# Tuning a helical minibinder against a viral histone-like protein

We began with a 63-residue minibinder whose three helices all lay against the target, a viral histone-like protein from Vibrio.

Target sequence: MYISSVLLNQAKRMMIMNIDKLVETISEKVQMPKTSVKAVLEALGETGQEVLLEKDEFTIPNLAKMKVTTAKARKGRNPKTGEDIHIEAKMKVSATPVKAIKDKVALLPVEE

Starting binder: DDDDDEANESIRETLRIVFRLYGPEVAAFVANIFFQISLRAGDEEAAEAALEGFLEAAEEEEE

Structure prediction before any mutation:
């Protein structure tokens, strides 16, 4: 499925609105200012980027695990010219729900 | 190439599940993390999958 820049911006705006609501909910639960809660959530995302690059895995506790696989940099050959080329390392990201969440899904009614 | 498609779908499916279980607020947080991490890794297809997965899940709930 191709997603246009309009749909990407719509998705981002909806995500921002919902994250703001999450910050508000957490702020009330832990009795901390919204600005502090937002900073913690942003730091989690930044830390996740660092952990993924170092350990090839990052788990959002109780929610999801992300993984990366890296195709190593190597020498290749341009099939048109026969010239040696440098193929840069490439990363591919994937995700799975953590086991606890998978168990909860198995208990939900099947929809469609 | 087939593995790339499965990886992108894994992101969309994970977000669909999180959205169904925990609603749009938690799903948006997870989607944003997937998006930012994918961009950092240089995987634009995965970054788009994160946005698509959230948007599609939200559309399913808005019948």

The binder's first helix ran along the target's strand from K92 to P97. Its second laid F29, I33, F34 and I37 on a largely hydrophobic surface, and its third met the target's L7, L8, M14 and M15. Every structure and outcome here was computed, and none was measured. Mutations always refer to the binder, and each design was built on, and compared with, the best design so far.

## D4E + L55V

D4 formed a salt bridge with the target's K90 and leaned on K92, while L55 touched target L7. The design ranked about the same, so we kept the original. E4 stayed against K92 without the bridge, and V55 met target A11 instead. Neither original contact seemed essential.

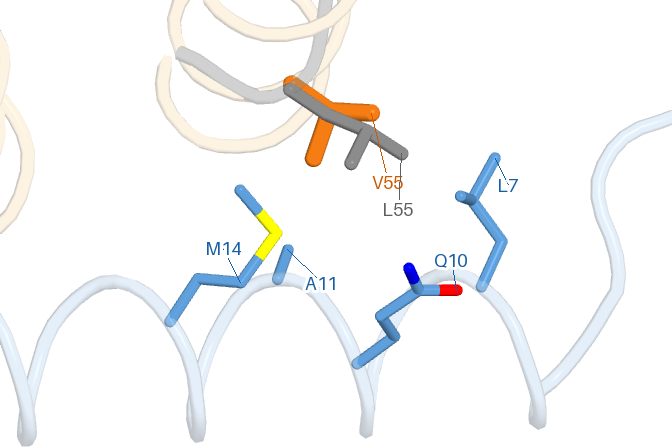
L55V is shown near target L7, Q10, A11 and M14, with the old side chain gray, the new one orange and target residues blue. These views use one predicted model apiece and draw its polar contacts as dashes; the text follows the consensus of the predictions, so the two can differ.

## L21M + E62D

L21 nestled among the target's I101, K104, V105 and L108; E62 had no lasting partner. Computed binding held level. M21 kept only K104 and V105, and binder R20 let go of the target's tail, suggesting that this edge had some slack.

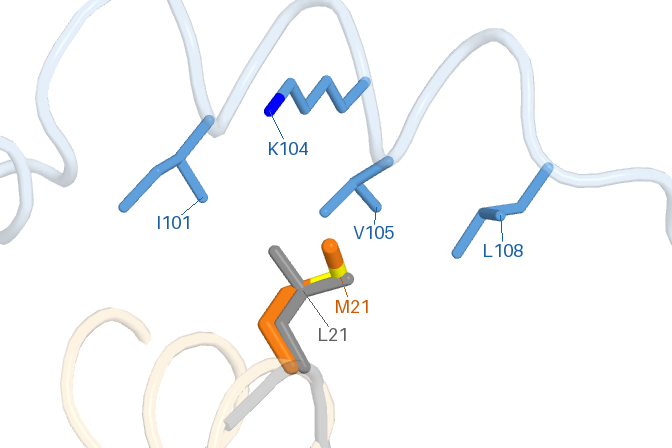
L21M is shown with target I101, K104, V105 and L108.

## D4N + A28G

Here were D4 again, beside target K90 and K92, and A28, which rested on target M15. By the score, little changed. N4 traded the K90 salt bridge for a hydrogen bond to K92, and G28 just grazed target M15 and I19. A charge at position 4 appeared optional.

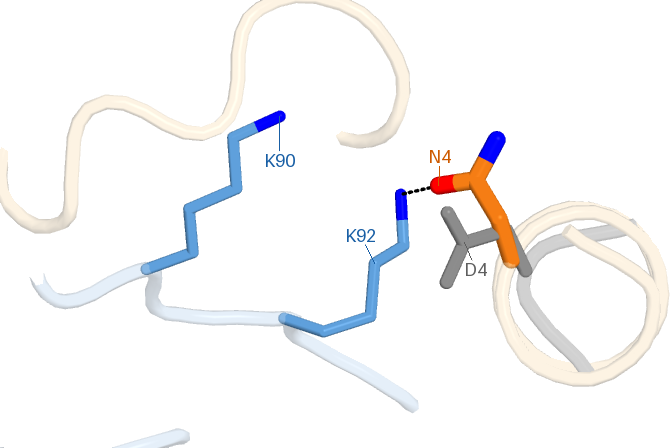
D4N is shown beside target K90 and K92.

## S38H + L55P

S38 lightly brushed the target's M66 and V93, and L55 lay on target L7. This design ranked far lower. H38 pressed on V93, P55 had no stable contact, and binder I11 lost target V93 and S94. Proline lacks the backbone hydrogen a helix needs and may have distorted the third helix, though the bulkier histidine could share the blame.

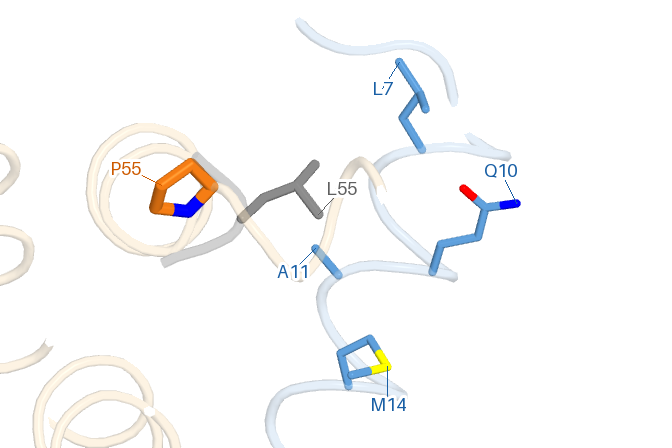
L55P is shown near target L7, Q10, A11 and M14.

## S10T + V26D

S10 hydrogen-bonded to the backbone of target A95, and V26 sat against target L63. Computed binding went down sharply. The complex could not be placed reliably, so there were no new contacts to read. Burying a charge against leucine was a plausible cause, but threonine's extra methyl might also have crowded the target's strand.

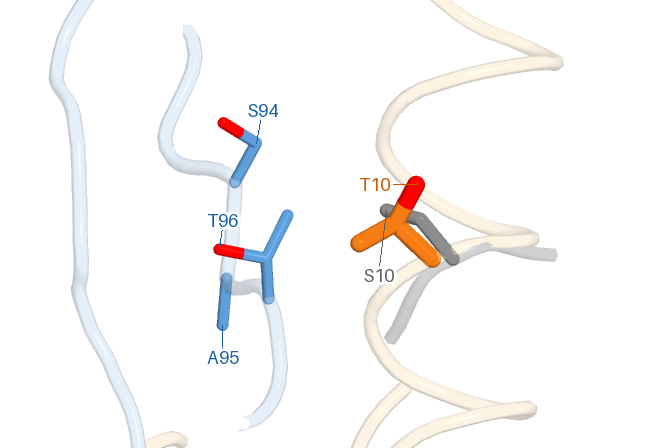
S10T is shown beside target S94, A95 and T96.

## V18I + A41V

V18 only skimmed the target's I101, while A41 touched target M91. The pair ranked higher and became the best design so far. I18 now reached target L63, and V41 added target L53 to M91, although binder R20 lost its contacts with the target's tail. Each mutation added a little hydrophobic bulk, probably filling spare room, but their contributions could not be separated.

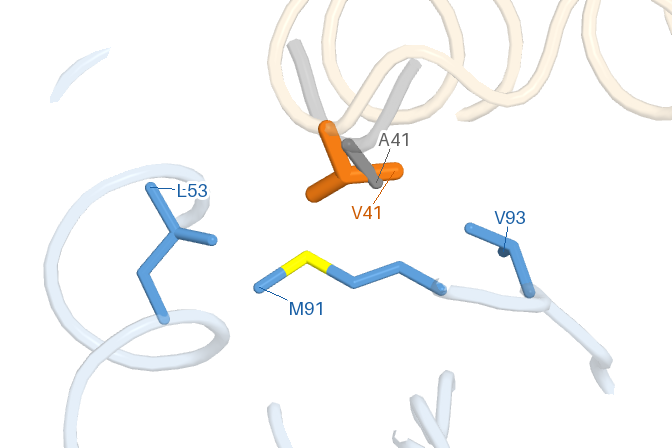
A41V is shown among target L53, M91 and V93.

## E62A + E63Q

These glutamates ended the binder chain, and neither had a steady hold on the target. Computed binding went up, and we carried both mutations forward alongside V18I + A41V. A62 and Q63 made no lasting contact either, so the contacts did not explain the gain. Easing charge repulsion within the acidic tail was one possibility.

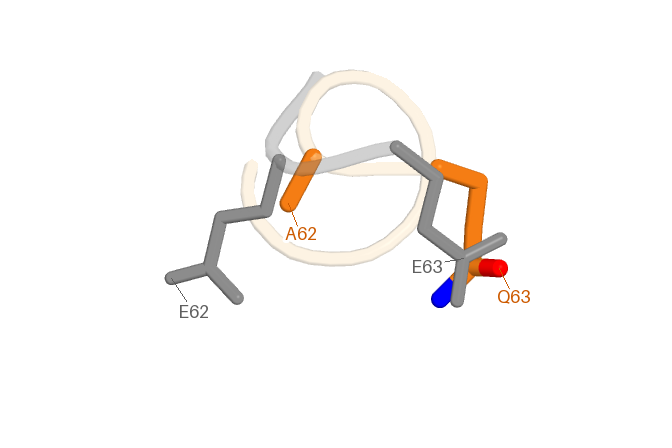
E62A + E63Q is shown with no target residue close enough to draw.

## N32Q + S38E

N32 lay against the target's M15 and I19, and S38 was in faint contact with target V93. The result was inferior by the score. Q32 kept the same partners and E38 pushed up to V93, while binder I11 lost V93 and binder A7 and N8 lost target K92. A larger residue at 38 may have nudged the first helix away, although Q32 could not be cleared.

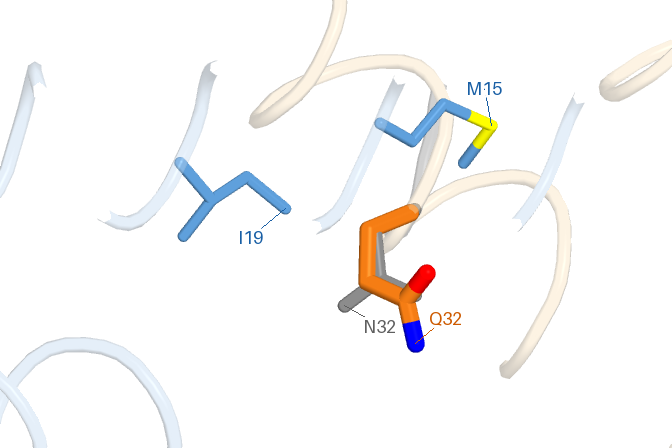
N32Q is shown with target M15 and I19.

## Q36N + A58E

Both sat at the fringe, Q36 grazing target Q49 and A58 grazing target M14. The ranking hardly moved. N36 remained marginal, and E58 settled against M14, probably too peripheral a contact to matter.

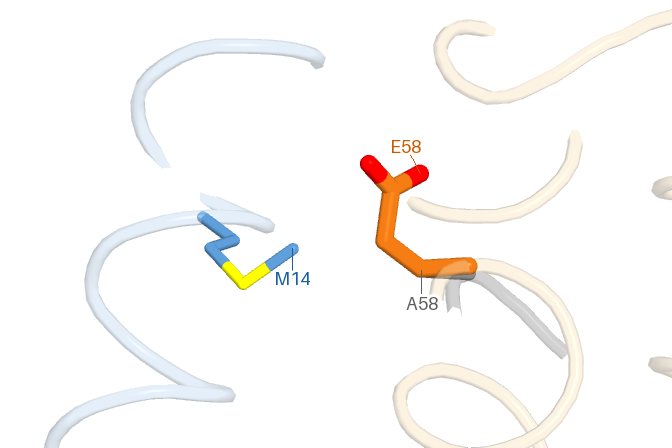
A58E is shown beside target M14.

## E48R + L55M

E48 rested on the target's L8, and L55 on its L7. This design was on a par with the best design so far. R48 still touched L8, presumably through its carbon chain, which would explain why reversing the charge was tolerated. M55 moved across to target Q10, A11 and M14 without evident benefit.

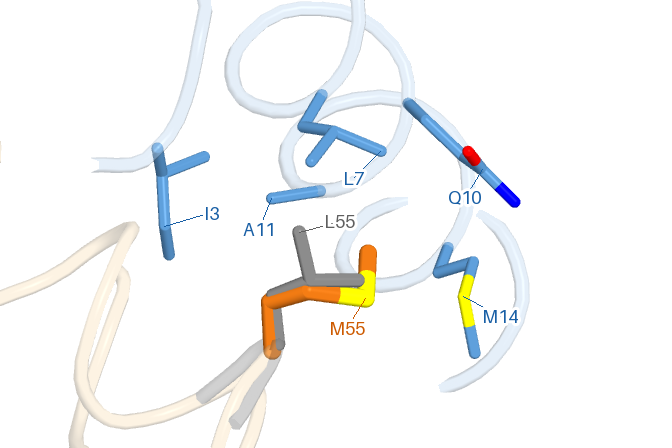
L55M is shown with target I3, L7, Q10, A11 and M14.

## I17T + E61A

I17 leaned on target P97, whereas E61 had no regular partner. Computed binding was essentially unchanged. T17 only brushed target P97, I101 and V105, so close contact there seemed dispensable. A61 stayed out of the interface, and trimming the tail's charge brought no evident gain this time.

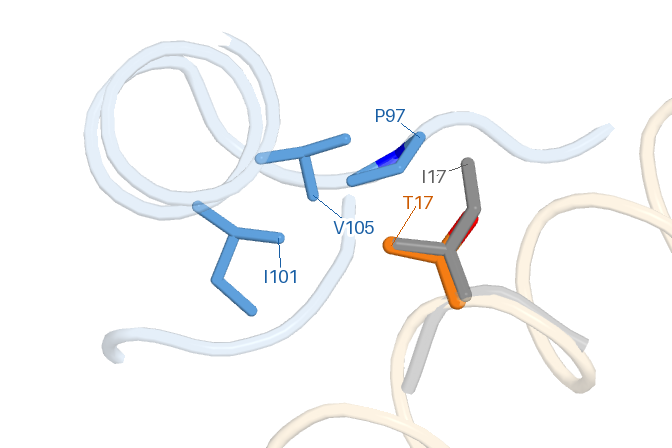
I17T is shown near target P97, I101 and V105.

## I11L + F54I

I11 covered the target's V93 and S94, and F54 covered its M14 and M15. The score made this a draw. L11 shifted to target S94 and A95, and I54 kept only M14, while binder L51 picked up target A11. Both sites stayed hydrophobic, and small adjustments nearby apparently absorbed the change in shape.

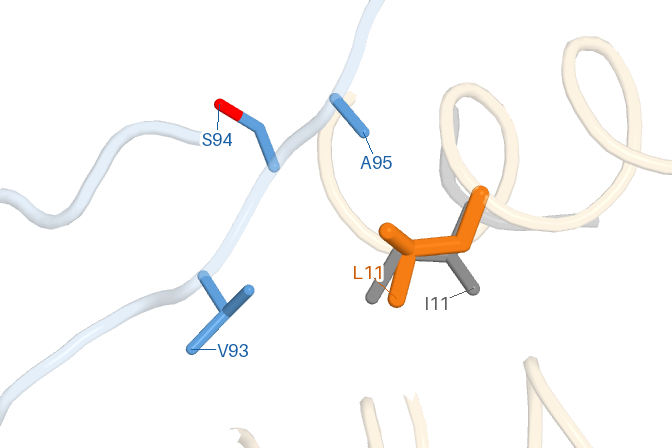
I11L is shown along target V93, S94 and A95.

## S10H + V41P

S10 held its hydrogen bond to the backbone of target A95, and V41 by now sat against target M91 and V93. The design was far inferior by the score, and no trustworthy binding arrangement emerged. Histidine could have crowded the strand, proline could have deformed the end of the second helix, or both.

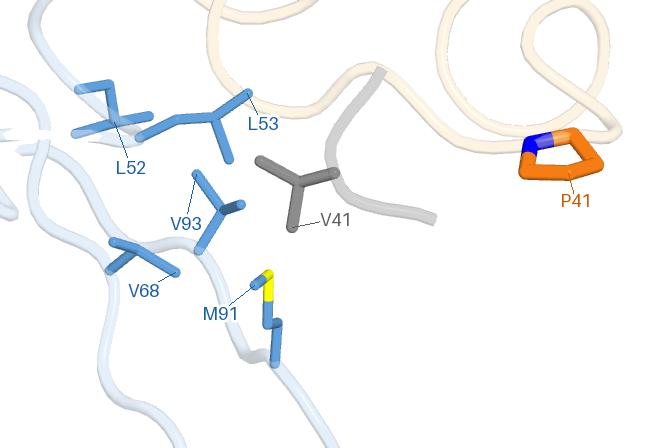
V41P is laid onto the earlier design's pose, with target L52, L53, V68, M91 and V93.

## S10F + A31Y

The old residues were small: S10, bonded to the backbone of target A95, and A31, touching target M15. With the two aromatics, computed binding went down a long way. F10 lay on target T96 without that hydrogen bond, Y31 stayed on M15, and binder A7 and N8 came off target K92. Position 10 seemed to want serine, though every replacement had come with a second mutation.

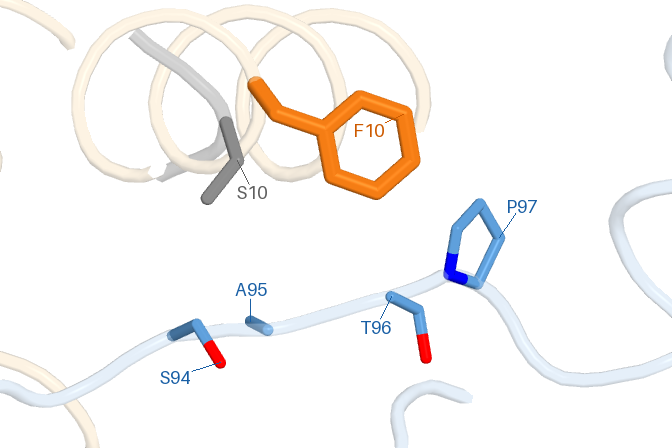
S10F is shown beside target S94, A95, T96 and P97.

## F34M + L55Y

F34 spanned the target's A64, M66 and A95, and L55 met target L7. This one ranked level with the best design so far. M34 retained only M66, and Y55 lay over target A11 and M14. A flexible hydrophobic residue apparently sufficed at 34, while 55 had now accepted valine, methionine and tyrosine.

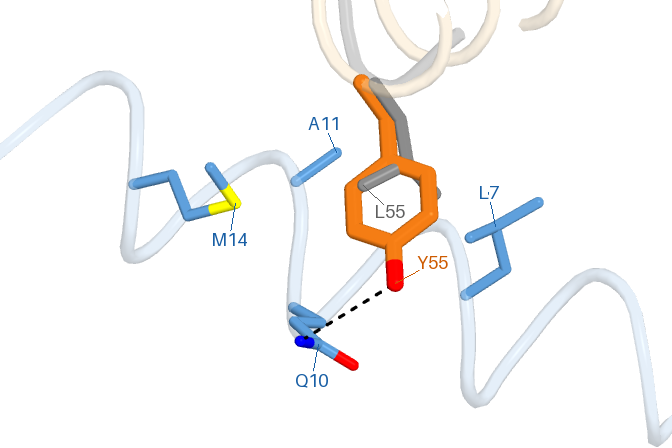
L55Y is shown near target L7, Q10, A11 and M14.

## D4S + V30R

D4 engaged the target's K90 and K92, and V30 was tucked against target L63. The design ranked much lower, and the prediction could not settle on how it docked. Since position 4 had tolerated other residues, suspicion fell on R30, a long, charged side chain in a hydrophobic site.

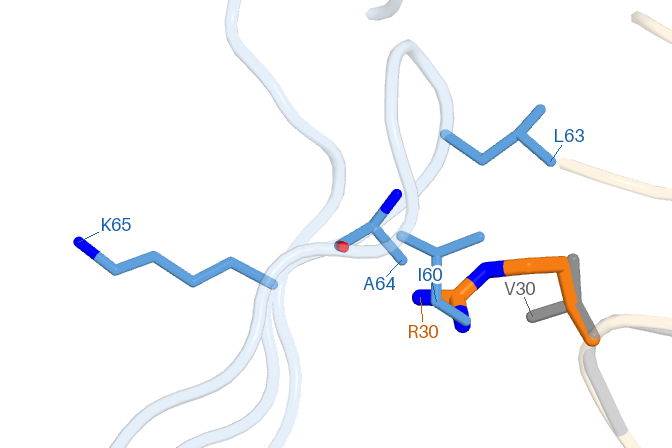
V30R is laid onto the earlier design's pose, with target I60, L63, A64 and K65.

## S38K + E48K

S38 sat at the edge of target V93, and E48 against target L8. Computed binding went down. K48 kept L8, but K38 found no stable partner, and binder T14 and F34 lost target T96 and A64, respectively. With arginine already tolerated at 48, the lysine at 38 was the likelier cause.

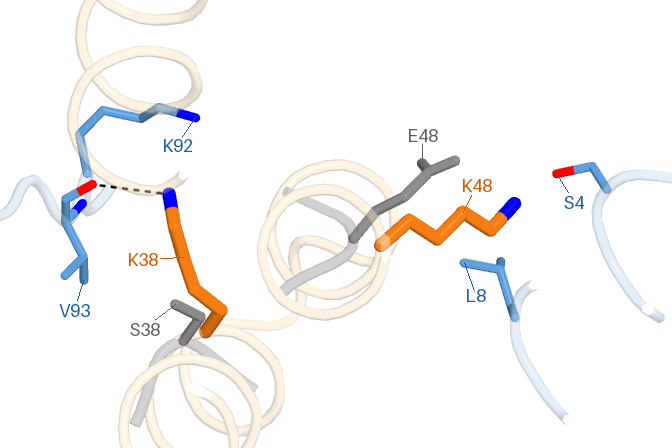
S38K + E48K is shown with target S4, L8, K92 and V93.

## The resulting design: V18I + A41V + E62A + E63Q

The best design overall carried these four mutations. It ranked far higher than the start, and its interface was predicted with confidence.

Final binder: DDDDDEANESIRETLRIIFRLYGPEVAAFVANIFFQISLRVGDEEAAEAALEGFLEAAEEEAQ

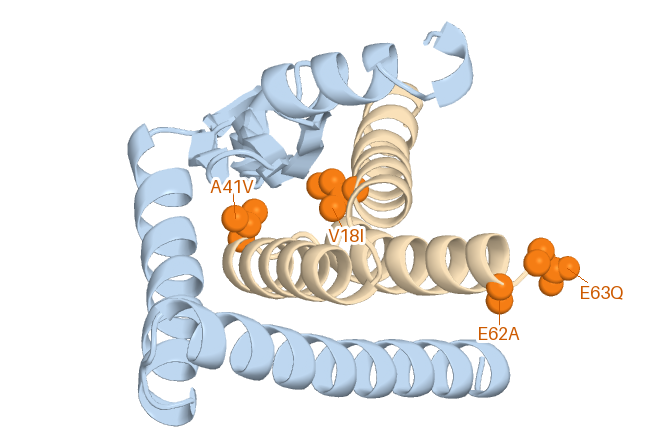
The whole final complex is shown with the target pale blue, the binder pale orange and the side chains that differ from the start as orange spheres.

So what did this target want? The predictions favored a hydrophobic center. Binder I18, Y22, V26 and V30 gathered around target L63, while F29, I33, F34 and I37 covered target L41, L44, L52, I60 and M66, although of those four only F34 was varied. Slightly larger branched side chains at binder 18 and 41, the latter near target M91 and V93, were favored as a pair.

Beside that center, the modelled interface followed the target's strand, with binder S10 and T14 hydrogen-bonded to the backbone of A95, and binder D43 and E45 forming salt bridges with K92. The predictions favored keeping serine at binder 10 and 38, since every design with something larger at either site ranked lower. They allowed more freedom at binder 4, 17, 21 and 48, and accepted other hydrophobic side chains at 11, 34, 54 and 55. Neutral residues at 62 and 63 were favored together, for reasons that remained unclear.

Because mutations came in pairs, the warnings were inferences too. The predictions argued against proline at helical positions 41 and 55, against a large aromatic at 31 combined with one at 10, and against charges at binder 26 and 30, where the target presented L63.